User: The target is acylphosphatase: MAGPHDKRAVDVRVHGDVQGVGYRFGALRKADELDLAGWVRNESDGDVTAHLEGLGHRVESMLDWMRTGTKWSNVSRVDVEDVDVQGLEGFELG

The starting antibody Fv, numbered sequentially along its heavy (HC) and light (LC) chains, is: VH: EVQLQQSGAELVRPGALVKLSCKASGFHLRLYYIHWVKQRPEQGLEWIGRIIPYFGQIIYDPKFQGKASITADTSSNTAYLQLSSLTSEDTAVYYCAREGDGGEDEGLKYWGQGTSVTVSS VL: DIQMTQSPASLSVSVGETVTITCRASENIGNALAWYQQKQGKSPQLLVYAASYLADGVPSRFSGSGSGTQYSLKINSLQSEDFGNYYCQHTIKNKPWTFGGGTKLEIK

Modelled complex:
């Protein structure tokens, strides 16, 4: 069972009014604050997707942020899938 | 806690060059817009320009083209303002400031304490 | 570049009065407008952003309004700590930002 200090990786899909509202750059800044690796990108259907990798409690903090987003975003649902850690370094807009 | 710590007061000669620093703490400078603002004694605020290292973008007010040079060193988390060919018109307090967390519309939420530059003969 | 015309340049009022400071942009700025307060000897402090949102910790007696090219900062029931200088600023993405000329608010 992964604890809060174990490495965790997740794939994330964010639904709602989340493009054109600063969401991806906000995610970049938050992931950087939390020392997470991965990426975030816009999808053609209007959703945002991401891969997050790092300490388990920091991944959870990032997911908490992603459920709210920026003050201009309107997040309706966040789908999360645990995946294998890839050993990525850094966090980028994808 | 977000903080911007600016370098100390400068007394310089006309025609000289000065480089002011703005050290960020509590955030990684490379991901934020850092702005520079000039205020001459008993005068209003003048925007000089801004930098965001992540995109490599620097924008200046046209009035400061050729006068000001804005740079950043992400490894030391420090932004710089260089002023060249100094004249008495450059005597001012210079502020660095960071935009708010919620995007470009949030204005300048965090301010350094200012650096006084005095140009005298 | 976008010019910001701020008025009045100075205003002498008593504690308890209501004041309005105005700011006109030379073109539509789409509510990309901030207001700052600067007390003597201090750094500026953000009061309002995006034309009408109060920054954290700003008393509710301050309010921003406007759209297009015309914007206002209103201070209801002026307090002694509200005297100082006020500046508007447009915050349009990808353009040089500019400040208004400032308004000095003095006790009458």

Advisor: All structures and binding changes here are computed predictions, not measurements.

User: HC Glu104, HC Lys109 and LC Ala50 make no steady target contact. Is binding preserved, improved or reduced following HC Glu104Thr, HC Lys109Ala and LC Ala50Arg?

Advisor: Predicted binding improves, making this mutant the running best. LC Arg50 packs against target Trp72, HC Thr104 grazes it, and HC Ala109 stays clear. HC Tyr54 also gains contact with target Leu93. Arginine suits an aromatic face, which may help, though no substitution is isolated.

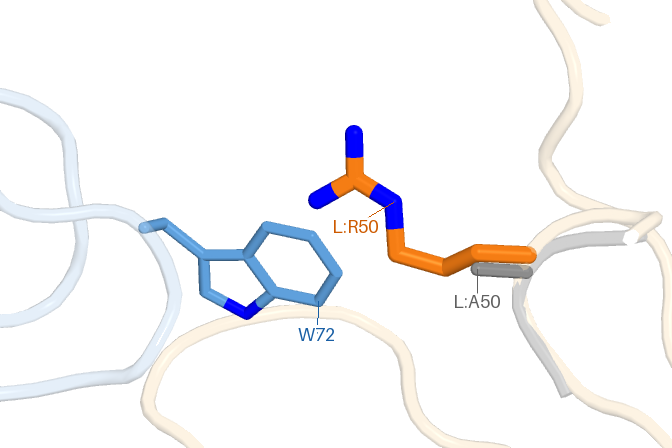
LC Ala50Arg beside target Trp72, with the old side chain gray, the new orange and the target blue. These views use one predicted model apiece and draw its polar contacts as dashes; some don't hold up in repeat predictions, and the text doesn't count them.

User: HC Tyr54 touches target Leu28 and Leu93 and hydrogen-bonds to Glu92 and the Leu93 backbone. LC Tyr49 hydrogen-bonds to target Lys71, while LC Arg50 and Tyr53 meet target Trp72. Would HC Tyr54Asn with LC Tyr49Phe, Arg50Lys and Tyr53Phe be worth keeping?

Advisor: No, predicted binding declines sharply, leaving no reliable pose. Losing the HC Tyr54 ring and LC Tyr49 hydroxyl may weaken both ends of the interface.

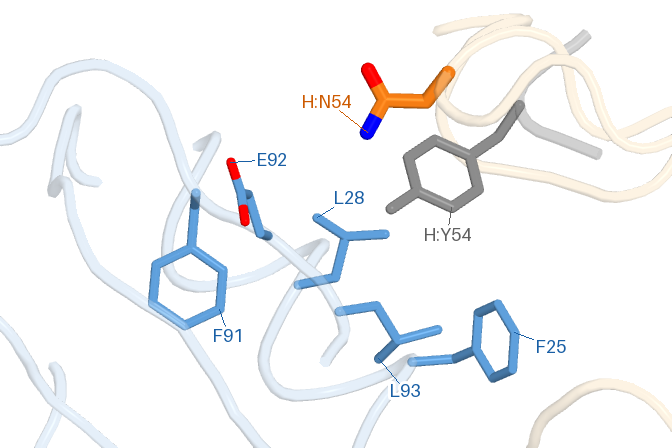
HC Tyr54Asn near target Phe25, Leu28, Glu92 and Leu93.

User: HC His28 touches and hydrogen-bonds to target Asp32; HC Glu99 has no steady contact. Do HC His28Arg and Glu99Gly make the binder stick better?

Advisor: No, modelled binding is far worse, with no dependable placement. Arginine should suit an aspartate, so the contacts do not explain this.

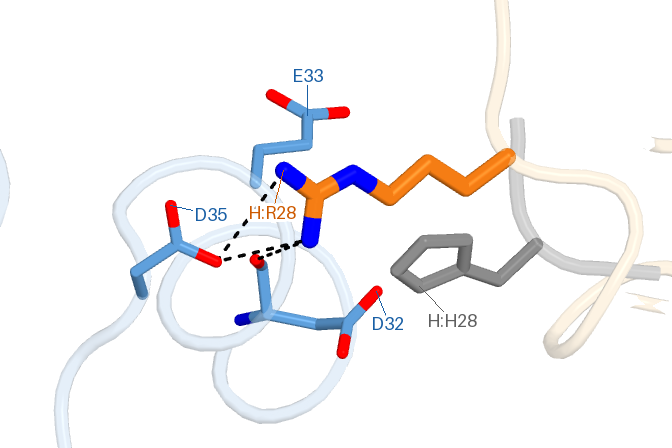
HC His28Arg near target Asp32, Glu33 and Asp35.

User: HC Glu106 grazes target Lys71 and Trp72, and LC Arg50 and Tyr53 lie against that tryptophan. Is weaker binding predicted for HC Glu106Trp with LC Arg50Phe and Tyr53Trp?

Advisor: Yes, much weaker binding is predicted, and the pose is uncertain. The added aromatic bulk may crowd target Trp72.

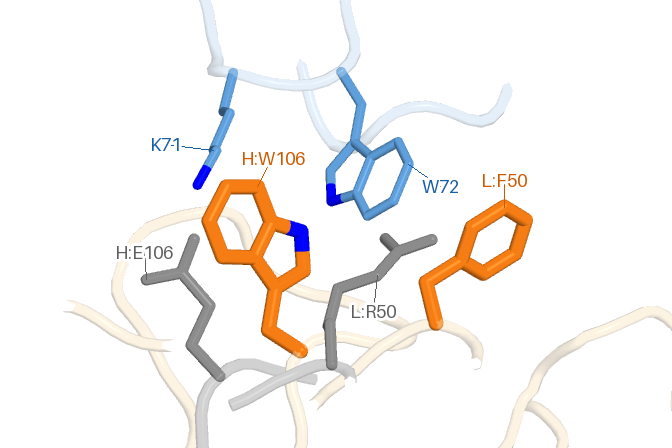
HC Glu106Trp and LC Arg50Phe near target Lys71 and Trp72.

User: HC Gly103 lacks steady contact, while HC Thr104 brushes target Trp72 and LC Arg50 packs against it. Is binding better with HC Gly103Asp, HC Thr104Asp and LC Arg50Ala?

Advisor: No, it is predicted to be worse. HC Asp103 skims target Val21 and Gly22, HC Asp104 loses contact, and LC Ala50 scarcely reaches target Trp72. Reduced tryptophan packing is a plausible cause.

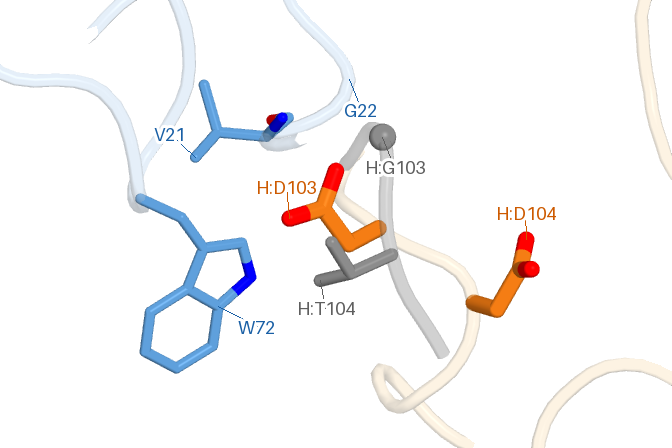
HC Gly103Asp and Thr104Asp near target Val21, Gly22 and Trp72.

User: HC Leu31 packs against target Leu28, Arg29 and Asp32, its backbone hydrogen-bonding to Arg29. HC Tyr54 holds target Leu28, Glu92 and Leu93; HC Glu106 and LC Arg50 border target Trp72. How does binding fare following HC Leu31Met, Tyr54Pro and Glu106Arg with LC Arg50Thr?

Advisor: Computed binding is greatly reduced, and no clear pose emerges. Among several possible causes, proline cannot replace tyrosine's ring or hydroxyl.

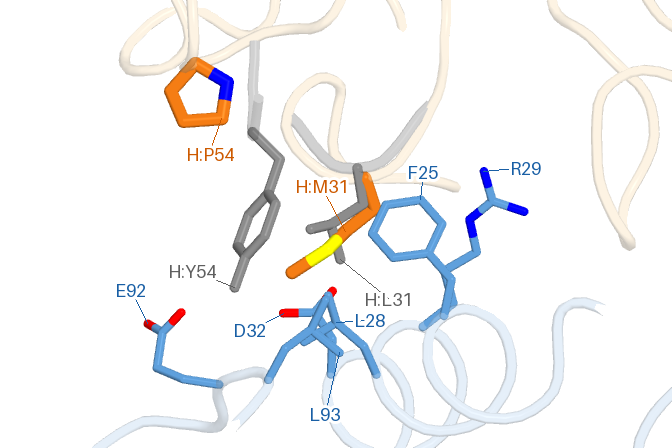
HC Leu31Met and Tyr54Pro, overlaid on the earlier pose, near target Leu28, Arg29 and Glu92.

User: HC Leu31 sits against target Leu28, Arg29 and Asp32, and HC Phe55 against target Phe25; HC Gly103 has no steady partner. Would HC Leu31Trp, Phe55Tyr and Gly103Ser be worth adopting?

Advisor: No, predicted binding falls steeply, without a trustworthy pose. Tryptophan may be too large against the target helix, or the added tyrosine hydroxyl may suit a nonpolar contact poorly.

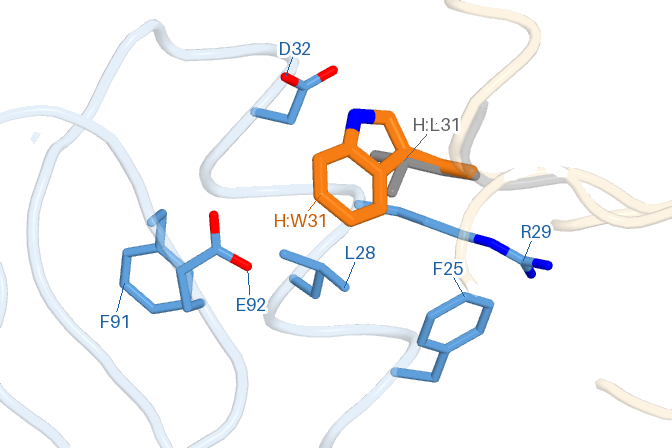
HC Leu31Trp, overlaid on the earlier pose, near target Leu28, Arg29 and Asp32.

User: HC His28 hydrogen-bonds to target Asp32, HC Gly100 and Gly102 brush target Arg29, and LC Ala32 lacks steady contact. Do HC His28Arg, Gly100Ile and Gly102Asp with LC Ala32Lys make the binder stick better?

Advisor: Yes, predicted binding improves, and this becomes the running best. HC Arg28 forms salt bridges with target Asp32 and Asp35. HC Asp102 packs against and hydrogen-bonds to target Trp72, and pairs backbones with target Lys71. HC Ile100 and LC Lys32 make no steady contact. New salt bridges also join HC Arg30 to target Asp32, and HC Asp101 and Asp105 to target Arg29. Better charge matching probably contributes.

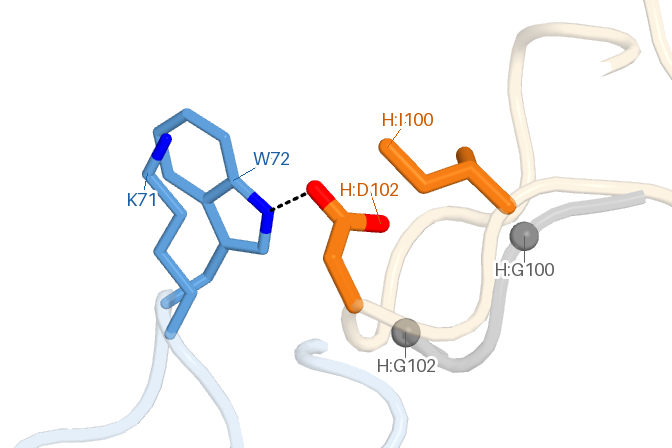
HC Gly102Asp and Gly100Ile with target Lys71 and Trp72.

User: HC Asp102 bonds to target Lys71 and Trp72, HC Gly103 skims target Val21, Gly22, Thr70 and Trp72, and HC Thr104 packs against that tryptophan. Are HC Asp102Gly, Gly103Asp and Thr104Pro expected to weaken binding relative to the running best?

Advisor: Yes, far weaker binding is expected. The HC Gly102 backbone bonds to target Arg29, HC Asp103 grazes target Gly20 through Gly22, and HC Pro104 meets target Phe25, which HC Ile52 releases. Target Arg29 trades HC Asp101 and Asp105 for HC Glu99. The loop apparently rearranges, giving up its hold on target Trp72.

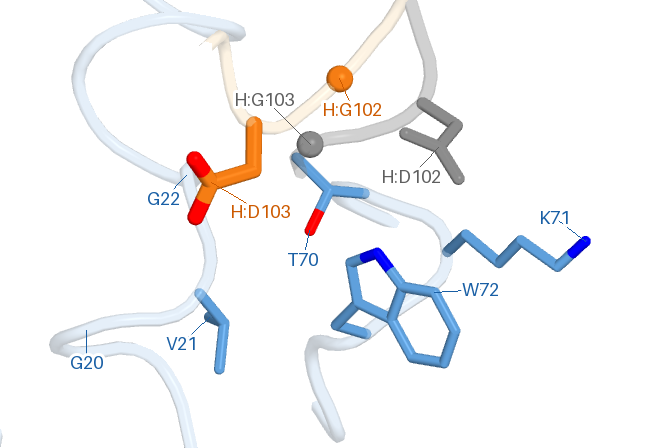
HC Asp102Gly and Gly103Asp near target Val21, Gly22, Lys71 and Trp72.

User: HC Leu31 contacts target Leu28, Arg29 and Asp32, HC Ile52 touches target Phe25, and HC Asp101 pairs with target Arg29. Is binding better with HC Leu31Tyr, Ile52Thr and Asp101Ser?

Advisor: No, it is computed to be far worse, with the pose unresolved. Crowding, poorer nonpolar packing and a lost charge could each contribute.

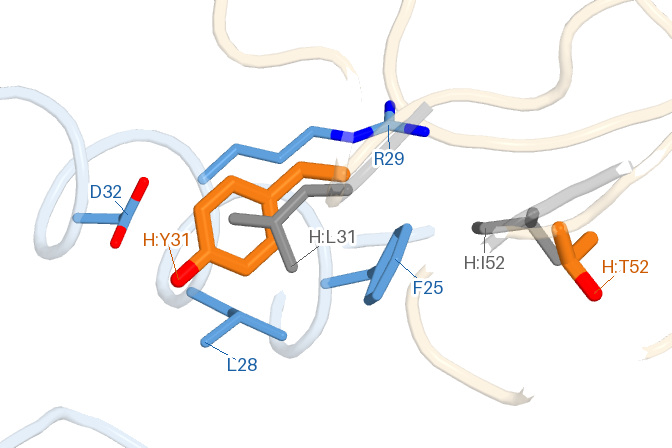
HC Leu31Tyr and Ile52Thr, overlaid on the earlier pose, near target Phe25, Leu28, Arg29 and Asp32.

User: HC Tyr32 rests against target Arg29; LC Lys95 has no steady contact. Is binding preserved, improved or reduced following HC Tyr32Trp and LC Lys95Ser?

Advisor: Predicted binding is roughly preserved, so the running best stands. HC Trp32 still meets target Arg29, suggesting either ring serves, and LC Ser95 stays clear. HC Arg28 and Asp102 gain packing against target Asp32 and Lys71 respectively, while HC Asp101 loses its salt bridge.

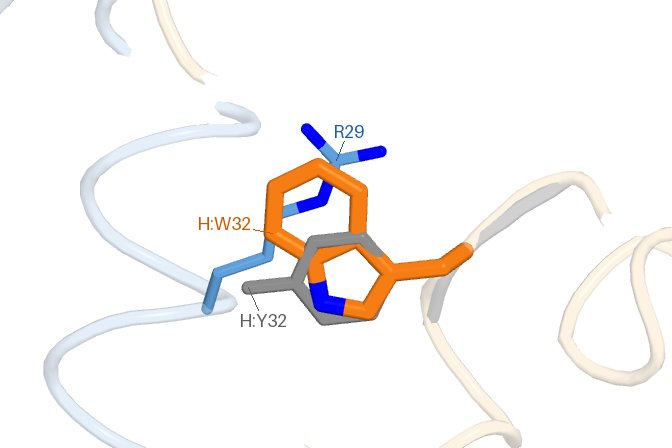
HC Tyr32Trp beside target Arg29.

User: HC Gly103 lightly touches target Val21, Gly22, Thr70 and Trp72; HC Ala109 has no steady partner. Would HC Gly103Asp and Ala109Glu be worth keeping?

Advisor: No, modelled binding drops sharply, with no reliable placement. Every mutant replacing HC Gly103 so far fares worse, hinting that the loop needs glycine's flexibility, though other substitutions always accompany it.

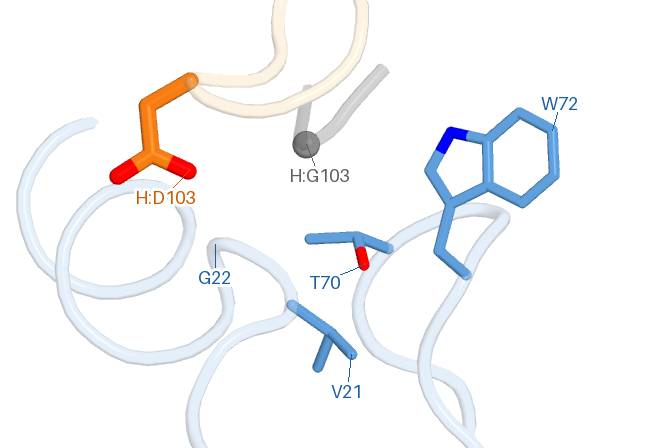
HC Gly103Asp, overlaid on the earlier pose, near target Val21, Gly22, Thr70 and Trp72.

User: Neither HC Glu99 nor LC Lys95 steadily touches the target. Do HC Glu99Gly and LC Lys95Ser make the binder stick better?

Advisor: Yes, predicted binding improves, giving a new running best. Neither new residue makes steady contact. HC Arg28 gains packing against target Asp32, and HC Asp102 loses its backbone bond to target Lys71, which hardly explains the gain. HC Arg28 and Gly99 fare badly together in an earlier mutant, so their effect seems to depend on the surrounding sequence.

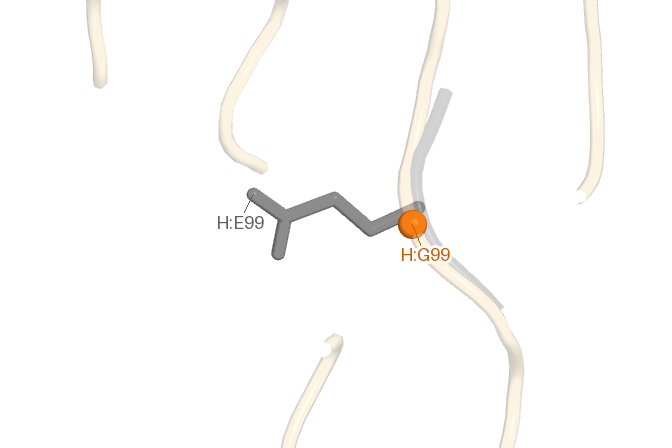
HC Glu99Gly, with no target residue close enough to draw.

User: HC Asp102 hydrogen-bonds to target Trp72, and HC Asp105 forms a salt bridge with target Arg29. Would weaker binding be expected from HC Asp102Asn and Asp105Asn?

Advisor: Yes, much weaker binding is predicted, and no dependable pose remains. Asparagine keeps the size but removes the charge, suggesting that at least one carboxylate matters.

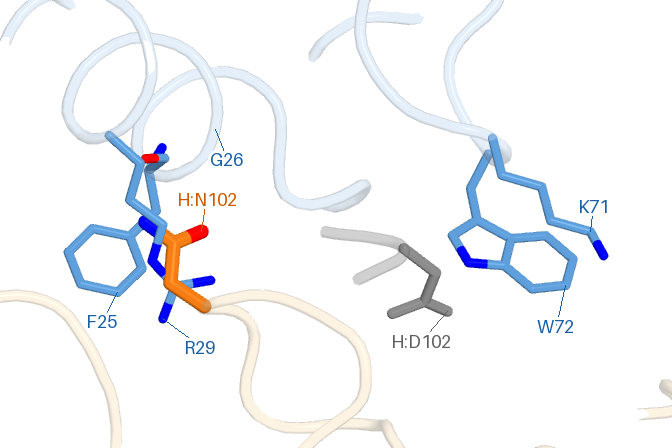
HC Asp102Asn, overlaid on the earlier pose, near target Arg29, Lys71 and Trp72.

User: HC Arg28 pairs with target Asp32 and Asp35, HC Leu31 touches target Leu28, Arg29 and Asp32, and HC Tyr54 holds target Leu28, Glu92 and Leu93. Is binding better with HC Arg28Pro, Leu31Ile and Tyr54Asp?

Advisor: No, it is predicted to be far worse, with placement uncertain. Proline cannot make salt bridges, and aspartate may repel target Glu92.

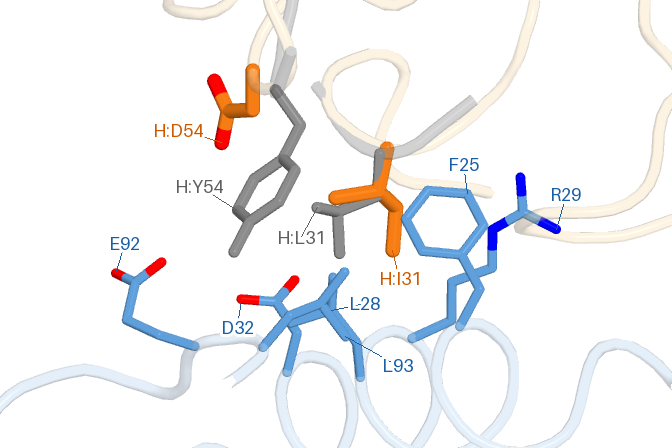
HC Leu31Ile and Tyr54Asp, overlaid on the earlier pose, near target Leu28, Arg29 and Glu92.

User: HC Asp102 and Thr104 engage target Trp72; HC Ile100 and LC Ser95 lack steady contacts. What happens to binding following HC Ile100Gly, Asp102Gly and Thr104Glu with LC Ser95Lys?

Advisor: Computed binding is greatly reduced. HC Gly100 only grazes target Arg29, HC Gly102 skims target Gly22 and Trp72, and HC Glu104 and LC Lys95 stay clear. HC Tyr54 releases target Leu93, and HC Asp105 loses its salt bridge. New hydrogen bonds, from HC Asp101 to target Arg29 and HC Glu106 to target Trp72, apparently cannot compensate.

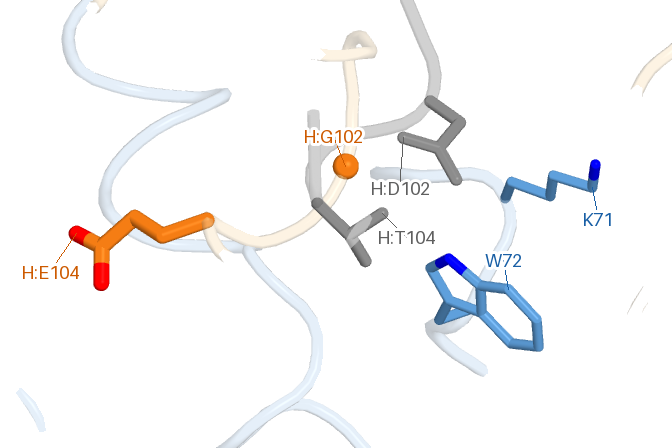
HC Asp102Gly and Thr104Glu with target Lys71 and Trp72.

User: HC Leu31 meets target Leu28, Arg29 and Asp32, HC Phe55 meets target Phe25 and Leu93, and HC Asp102 and LC Arg50 contact target Trp72. Would HC Leu31Trp, Phe55Tyr and Asp102Tyr with LC Arg50Ile be worth adopting?

Advisor: No, predicted binding declines steeply, without a credible pose. Extra bulk and the loss of charged partners around target Trp72 may both hurt.

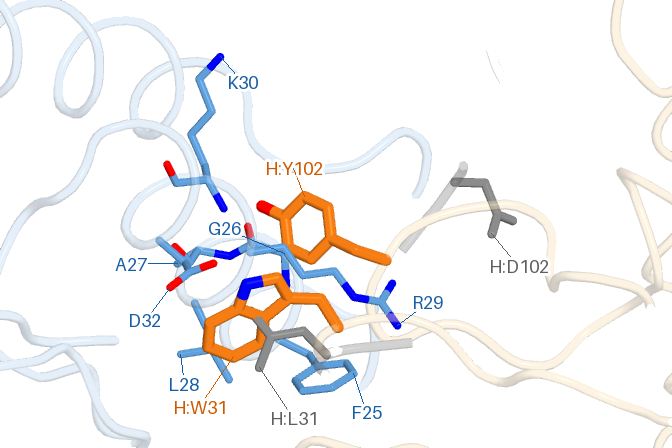
HC Asp102Tyr and Leu31Trp, overlaid on the earlier pose, near target Phe25, Leu28, Arg29 and Asp32.

User: Which design is best overall, and what does this target want?

Advisor: The best carries HC His28Arg, Glu99Gly, Gly100Ile, Gly102Asp, Glu104Thr and Lys109Ala, with LC Ala32Lys, Ala50Arg and Lys95Ser. Its predicted binding is far better than the starting design's, with a moderately confident interface.

Its sequence is: VH: EVQLQQSGAELVRPGALVKLSCKASGFRLRLYYIHWVKQRPEQGLEWIGRIIPYFGQIIYDPKFQGKASITADTSSNTAYLQLSSLTSEDTAVYYCARGIDDGTDEGLAYWGQGTSVTVSS VL: DIQMTQSPASLSVSVGETVTITCRASENIGNKLAWYQQKQGKSPQLLVYRASYLADGVPSRFSGSGSGTQYSLKINSLQSEDFGNYYCQHTIKNSPWTFGGGTKLEIK

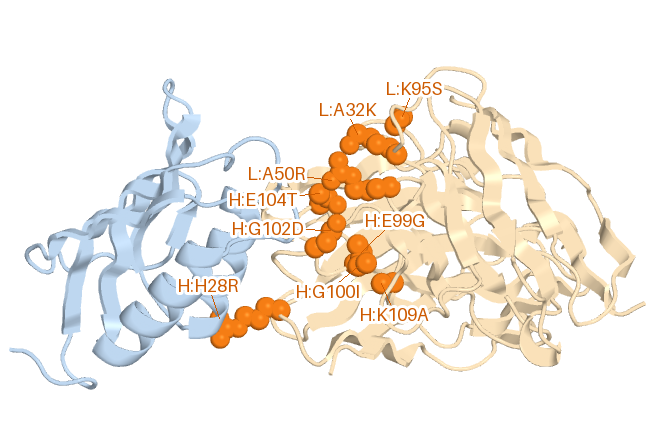
The final complex, with the target pale blue, the binder pale orange and changed side chains as orange spheres.

The predictions favor matched charges: arginines at HC 28 and 30 facing target Asp32, the former also reaching Asp35, and aspartate at HC 105 facing target Arg29. They favor leucine at HC 31 and an aromatic ring at HC 32 against the target helix. HC Ile52, Tyr54 and Phe55 cover the nonpolar target residues Phe25, Leu28 and Leu93, with the tyrosine also hydrogen-bonding to target Glu92. Around target Trp72, they favor HC Asp102 and Thr104 with LC Tyr49, Arg50 and Tyr53.

They disfavor large rings at HC 31, replacing HC Tyr54 or Gly103, neutralizing HC Asp102 and Asp105 together, and adding aromatic bulk around target Trp72. Every mutant combines substitutions, so these preferences remain inferences.